Client: My target is the Clostridium flagellar assembly factor FliW: MKVTFKKGLPGLDEYKDYEIQEIEGGEEFKLLQCNEKKELGLVIISPFQVEKEYEIKITDEIIKNLSITSPEDVLVYSTVTLNSDPKKITANLRAPILINVHTGLAEQLITENEKYKIKHPIFKG

My starting nanobody is: QLQLVESGGGLVQAGGSMRLSCAASRNTFSLSAGWHRQAPGKQRELVAKISLISTYYADSVKGRFTISRDNTKNTVYLQMNSLKVEDTAVYYCAALDVDTLQEYWGQGTQVTVSS

Here is the predicted structure of the unmutated complex.
Amino acid sequence: MKVTFKKGLPGLDEYKDYEIQEIEGGEEFKLLQCNEKKELGLVIISPFQVEKEYEIKITDEIIKNLSITSPEDVLVYSTVTLNSDPKKITANLRAPILINVHTGLAEQLITENEKYKIKHPIFKG
Amino acid sequence: QLQLVESGGGLVQAGGSMRLSCAASRNTFSLSAGWHRQAPGKQRELVAKISLISTYYADSVKGRFTISRDNTKNTVYLQMNSLKVEDTAVYYCAALDVDTLQEYWGQGTQVTVSS
């Protein structure tokens, strides 16, 4: 699935065009691959699979920027920080990526809900 | 390269139990790992899979097989109970390596269930 970050990702502003790819054997994990730099890829996961009661507030500005017309249009992902120790693998629940599946427009936002952490452990045992 | 080695296969009577092990060749952990099987003349099928947060079982093995992992030993297990002749197959381990994001496969271990 092609995605476009009109503002880029924070810290990666120059790169706007990405593709969500399946990872062979990856299950819940997907790859957000930059089309402009082959070395640049981010592992992503749905925050709802990490935190069952995950909540996100979509502001009117985000609805406008992503051309959202209904809730079914929106995919939500969190970036994953990998580690060889599985207990240290984390998801950034503080800054979800929102994607309109019909337009391919995407934006990473920072939630004001302080209960969500940048380094939320994924591993359940 | 990550190498996966299956062990624990062999001959067992129907109704019996067996545990398969899959050990990784280096000190790393997979994002997900699973067991597949291939009976003579059939396509390889997914039997069970374990990720960081979930497990999956094929309908044909639910309630009889249990997948688990030991992160300190980089080892994935398949406990097979109430074995049936239909479970006879070569069992393959597969794992997604966290460092390469590539899936690696073992060479397989034979499980034979006799009546």

Where do they meet?

Consultant: Numbering runs sequentially along each chain, not by an antibody scheme. On the target, a loop carrying acidic Glu24, Glu27 and Glu28 adjoins a hydrophobic surface that includes Phe29, Leu82, Pro86, Ile89, Ile122 and Phe123. All three binder CDR loops reach this site. The structures and binding effects here, however plausible, are computed rather than measured.

Client: What about changing binder leucine 31 and valine 98 to tyrosine?

Consultant: Both touch target Leu82, and Leu31 also meets target Phe29. This design is predicted to bind far more weakly than the parent, meaning the best design so far. It has no reliable placement, perhaps because the rings are too bulky here.

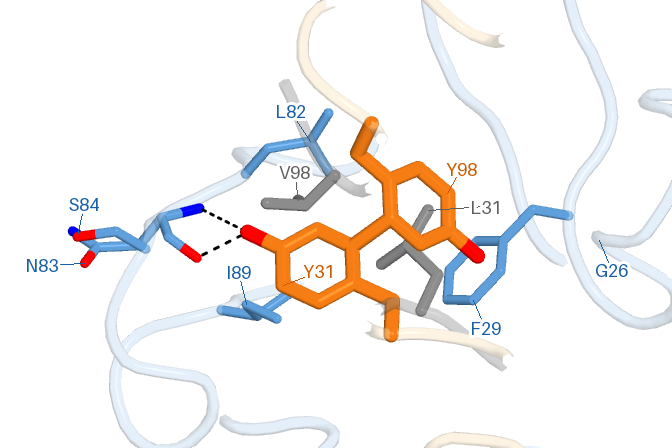
Leucine 31 and valine 98 become tyrosines near target Phe29 and Leu82, with old side chains gray, new ones orange and target residues blue. Here and below, any dashes link polar atoms that lie close in one sampled model; the description keeps to bonds found in a majority of the models.

Client: Lysine 49 to arginine, with leucine 101 to valine?

Consultant: Lys49 in CDR2 lies against target Gly25 and forms a salt bridge with Glu27; Leu101 in CDR3 touches target Val43. Predicted binding is about unchanged. Arginine keeps the charge and the bridge, while valine reaches target Ile23 and Val43. The parent stays.

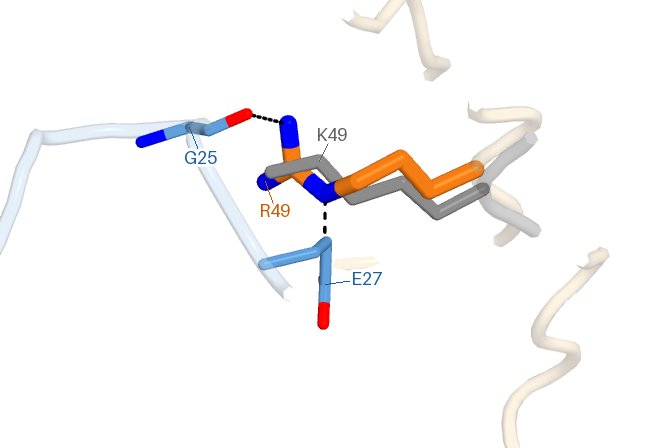
Lysine 49 becomes arginine beside target Gly25 and Glu27.

Client: Leucine 52 to histidine, with leucine 96 to asparagine?

Consultant: Leu52 in CDR2 nestles among target Phe29, Ile89, Ile122 and Phe123, and Leu96 in CDR3 meets target Ile23 and Gly25. The pair is expected to hurt badly. No convincing complex emerges, plausibly because polar groups replace hydrophobic packing.

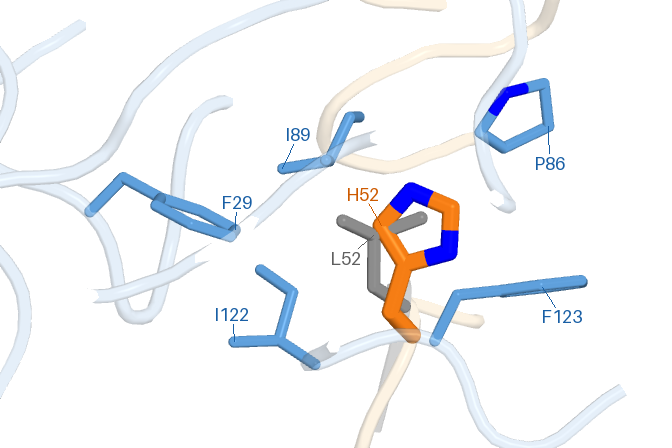
Leucine 52 becomes histidine among target Phe29, Ile89, Ile122 and Phe123.

Client: Serine 51 to glycine?

Consultant: Ser51 in CDR2 hydrogen-bonds to target Glu28. The design is predicted to bind more tightly and becomes the parent. Glycine hardly contacts Glu28, but the backbones of binder Leu52, Ile53 and Ser54 now bond to it. Removing the side chain probably lets the loop settle around the carboxylate.

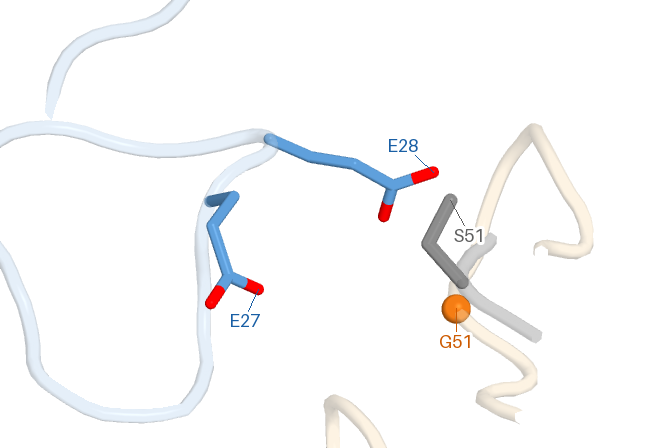
Serine 51 becomes glycine near target Glu27 and Glu28.

Client: Leucine 52 to methionine, with glutamate 103 to tyrosine?

Consultant: Leu52 occupies the hydrophobic patch, while Glu103 in CDR3 sits near the like charge of target Glu24. This is a predicted gain, and both substitutions carry forward. Methionine keeps leucine's partners, and tyrosine rests against target Glu24 and Gly25. Relief of repulsion is a likely reason, though this design cannot separate the two.

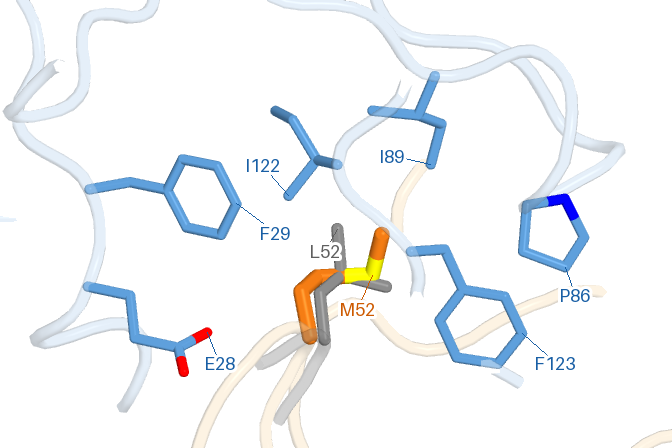
Leucine 52 becomes methionine among target Phe29, Ile89, Ile122 and Phe123.

Client: Serine 30 to leucine, with serine 54 to histidine?

Consultant: Ser30 in CDR1 has no lasting target contact; Ser54 in CDR2 bonds to target Glu28 through side chain and backbone. The design outperforms the parent in silico and replaces it. His54 keeps the backbone bond and reaches target Gln49, Leu30 stays unengaged, and binder Phe29 picks up target Ser84. Which substitution matters is unclear.

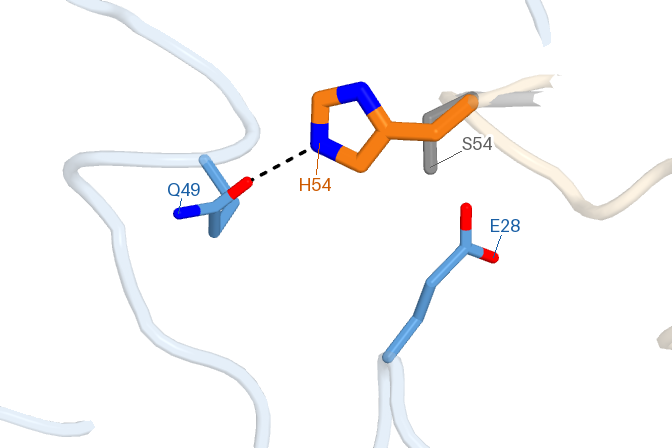
Serine 54 becomes histidine beside target Glu28 and Gln49.

Client: And methionine 52 back to leucine?

Consultant: Met52 sits in the hydrophobic patch. The reversal is about neutral in silico, so methionine stays. Leucine touches the same residues, and the tie suggests that binder Tyr103 drives the earlier predicted gain.

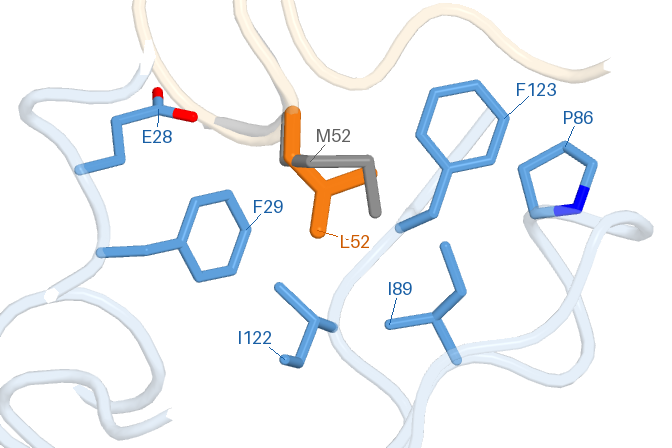
Methionine 52 becomes leucine among target Phe29, Ile89, Ile122 and Phe123.

Client: Phenylalanine 29 to asparagine, with serine 32 to tyrosine?

Consultant: In CDR1, binder Phe29 covers target Ser84, Pro86, Ile89 and Phe123, and Ser32 bonds to the backbone of target Gly25. The predicted loss is large. Asparagine retains only Pro86. Tyrosine presses into the acidic loop and bonds to target Glu28, while binder His54 loses target Gln49. Lost packing, crowding or both could be responsible.

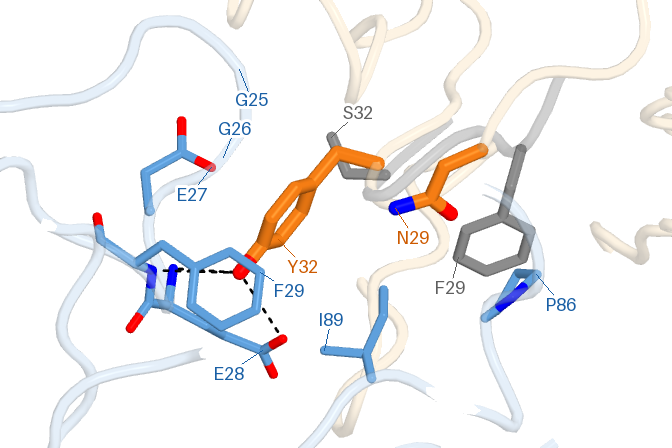
Serine 32 becomes tyrosine and phenylalanine 29 becomes asparagine, near target Gly25, Glu28 and Pro86.

Client: Methionine 52 to arginine, with leucine 96 to histidine?

Consultant: Met52 has its hydrophobic neighbors, and Leu96 touches target Ile23. This design is predicted to bind far more weakly. Its placement is uncertain; burying arginine's charge is probably costly, though histidine may contribute.

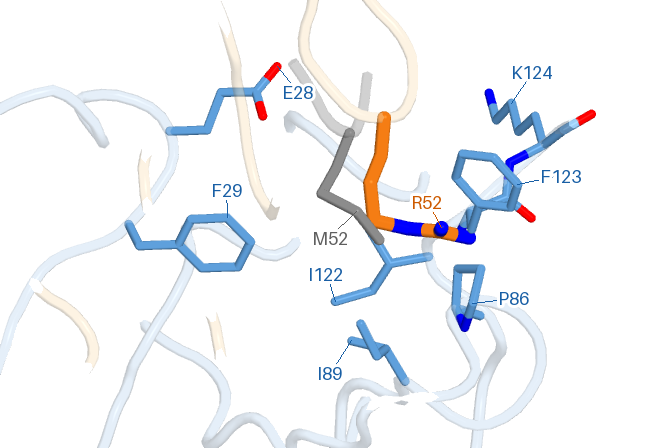
Methionine 52 becomes arginine, overlaid on the parent's pose near target Phe29, Ile89, Ile122 and Phe123.

Client: Isoleucine 53 to histidine, with aspartate 99 to tyrosine?

Consultant: Ile53 leans on target Gln49, Val50 and Ile122, and Asp99 in CDR3 just grazes target Ser84. The design underperforms badly in silico. His53 bonds to target Glu28 and Ile122, and Tyr99 to target Ser84, but binder positions 52 and 53 lose their backbone bonds to Glu28. The new bonds apparently cannot make up for that.

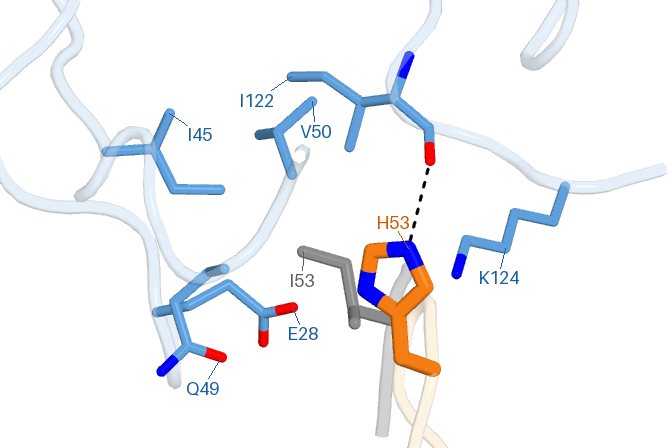
Isoleucine 53 becomes histidine near target Glu28, Gln49, Val50 and Ile122.

Client: Glycine 51 to histidine, with histidine 54 to glutamine?

Consultant: Gly51 only brushes target Glu28, while His54 bonds to target Glu28 and Gln49. These are expected to hurt greatly. His51 contacts the acidic loop and bonds to Glu28, but Gln54 disengages and binder Lys49 loses target Gly25. Bulk at position 51 may displace CDR2.

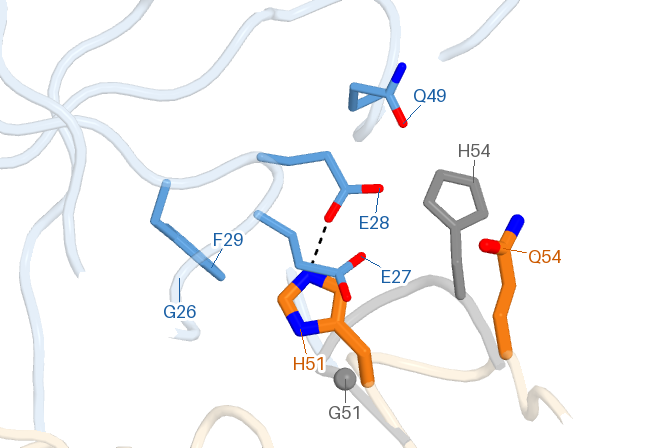
Glycine 51 becomes histidine and histidine 54 becomes glutamine, near target Glu27, Glu28 and Gln49.

Client: Lysine 49 to glycine, with tyrosine 103 to asparagine?

Consultant: Lys49 holds target Glu27 and the Gly25 backbone; Tyr103 lies on target Glu24 and Gly25. The result is a predicted loss. Gly49 has no stable contact, whereas Asn103 keeps tyrosine's partners. The missing salt bridge is the likelier cause, but it is not isolated.

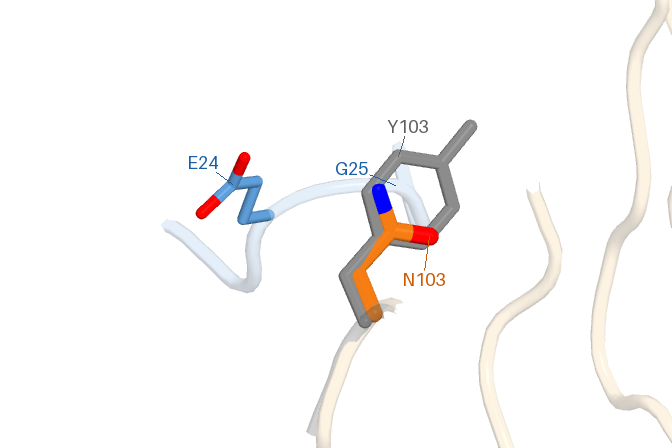
Tyrosine 103 becomes asparagine beside target Glu24 and Gly25.

Client: Phenylalanine 29 to leucine?

Consultant: The binder's ring spans target Ser84, Pro86, Ile89 and Phe123. Predicted binding holds about level, so the parent stays. Leucine keeps Ser84 and Pro86, while binder Met52 and Ile53 gain contacts with target Lys124, which may compensate.

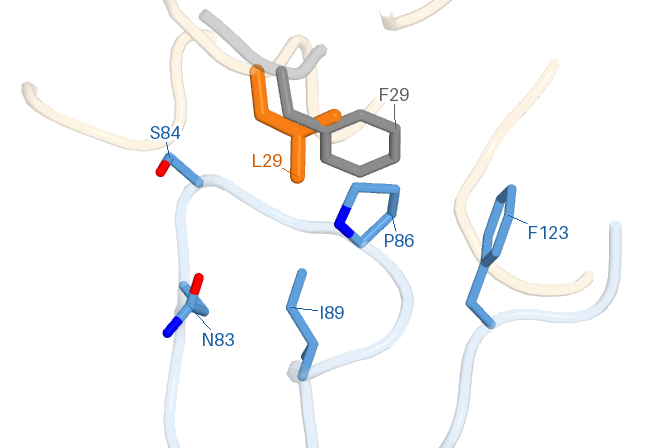
Phenylalanine 29 becomes leucine near target Ser84, Pro86, Ile89 and Phe123.

Client: Phenylalanine 29 to valine?

Consultant: The same ring contacts are at stake. This also roughly ties in silico and is not adopted. Valine keeps target Ser84 and Pro86, and the target Lys124 contacts appear again, so a ring seems optional.

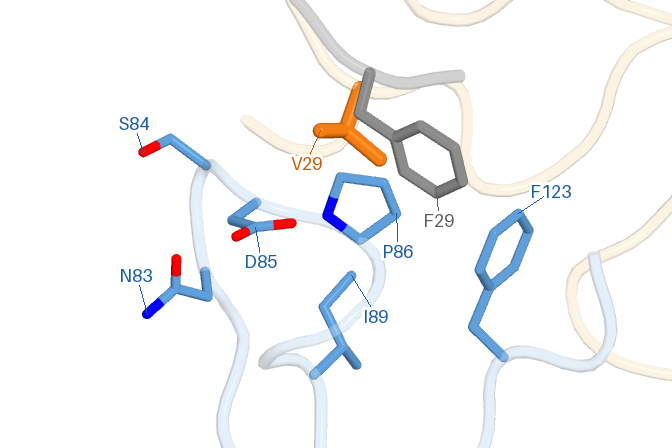
Phenylalanine 29 becomes valine near target Ser84, Pro86, Ile89 and Phe123.

Client: Histidine 54 to threonine, with threonine 100 to aspartate?

Consultant: His54 bonds to target Glu28 and Gln49; Thr100 in CDR3 has no regular partner. Little change is expected, and neither is kept. Thr54 retains the backbone bond and directs its side chain to Glu28 instead of Gln49, apparently a fair exchange. Asp100 remains unengaged.

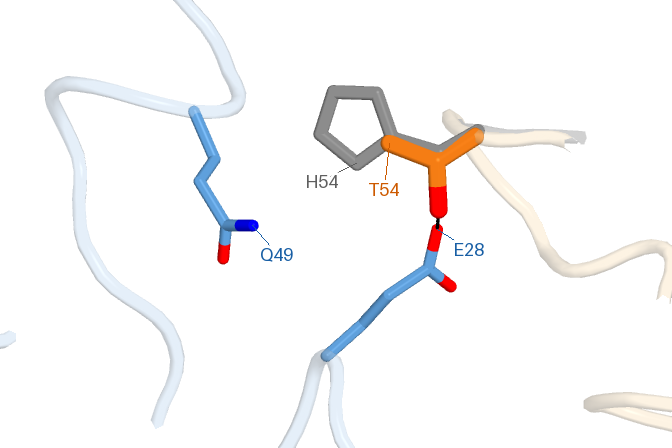
Histidine 54 becomes threonine beside target Glu28 and Gln49.

Client: Tyrosine 103 to tryptophan?

Consultant: Tyr103 rests on target Glu24 and Gly25. The design is predicted to bind about as tightly, so tyrosine stays. Tryptophan covers the same residues, suggesting the larger ring adds little.

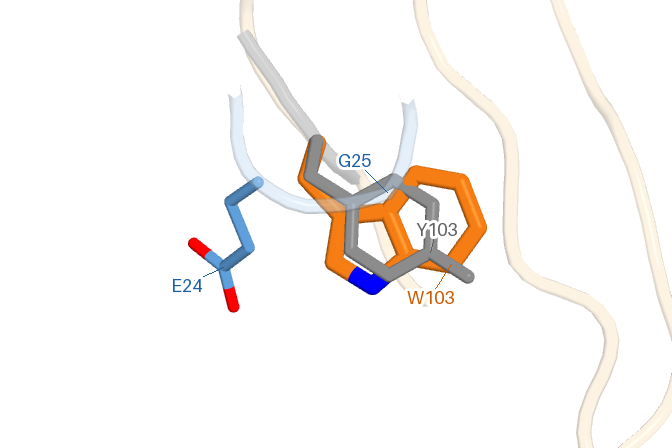
Tyrosine 103 becomes tryptophan beside target Glu24 and Gly25.

Client: Phenylalanine 29 to tyrosine, with methionine 52 to valine?

Consultant: Both binder residues touch the hydrophobic surface, sharing target Ile89 and Phe123. There is no clear predicted gain or loss, and the parent stands. Tyrosine gives up Phe123 and valine gives up Ile89, perhaps offset by valine's new backbone bond with target Lys124.

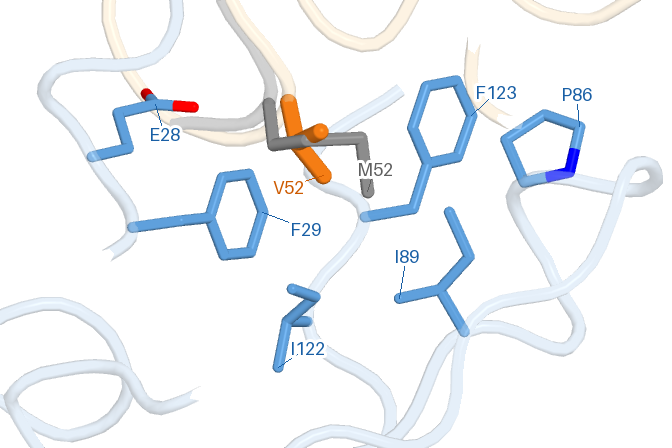
Methionine 52 becomes valine among target Phe29, Ile89, Ile122 and Phe123.

Client: Which design is best overall?

Consultant: The one combining serine 30 to leucine, serine 51 to glycine, leucine 52 to methionine, serine 54 to histidine and glutamate 103 to tyrosine. Its modelled interface is confident, and it is predicted to bind far more tightly than the start.

Its sequence is: QLQLVESGGGLVQAGGSMRLSCAASRNTFLLSAGWHRQAPGKQRELVAKIGMIHTYYADSVKGRFTISRDNTKNTVYLQMNSLKVEDTAVYYCAALDVDTLQYYWGQGTQVTVSS

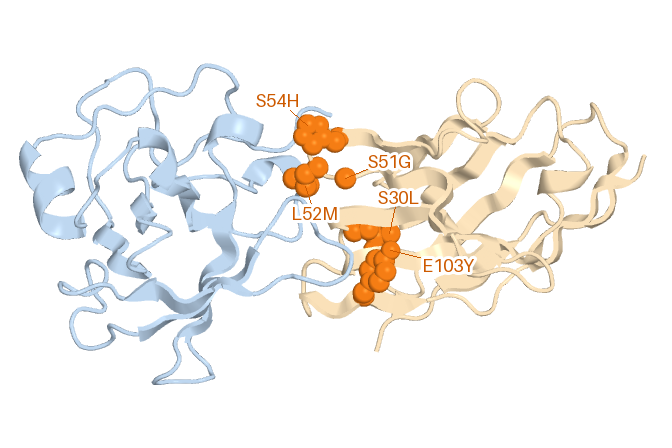
The whole complex shows the target in pale blue and the binder in pale orange, with substituted side chains as orange spheres.

Client: So what does FliW want from a binder?

Consultant: The predictions favor a CDR2 whose backbone at positions 52 to 54 cups target Glu28, with glycine at 51. Binder position 52 suits a hydrophobic side chain such as methionine or leucine, 53 suits isoleucine, and 54 accepts hydrogen-bonding histidine or threonine. Along the acidic loop, they favor a positive charge at binder position 49 and an uncharged aromatic rather than glutamate at 103. Binder position 29 tolerates several hydrophobic sizes, while Leu31, Leu96 and Val98 supply further packing.

The warnings come from paired substitutions, so individual blame is uncertain. In the binder, the predictions discourage bulky rings at 31, 32, 51 and 98, asparagine at 29, polar or charged replacements at 52, 53 and 96, and removing the charge at 49.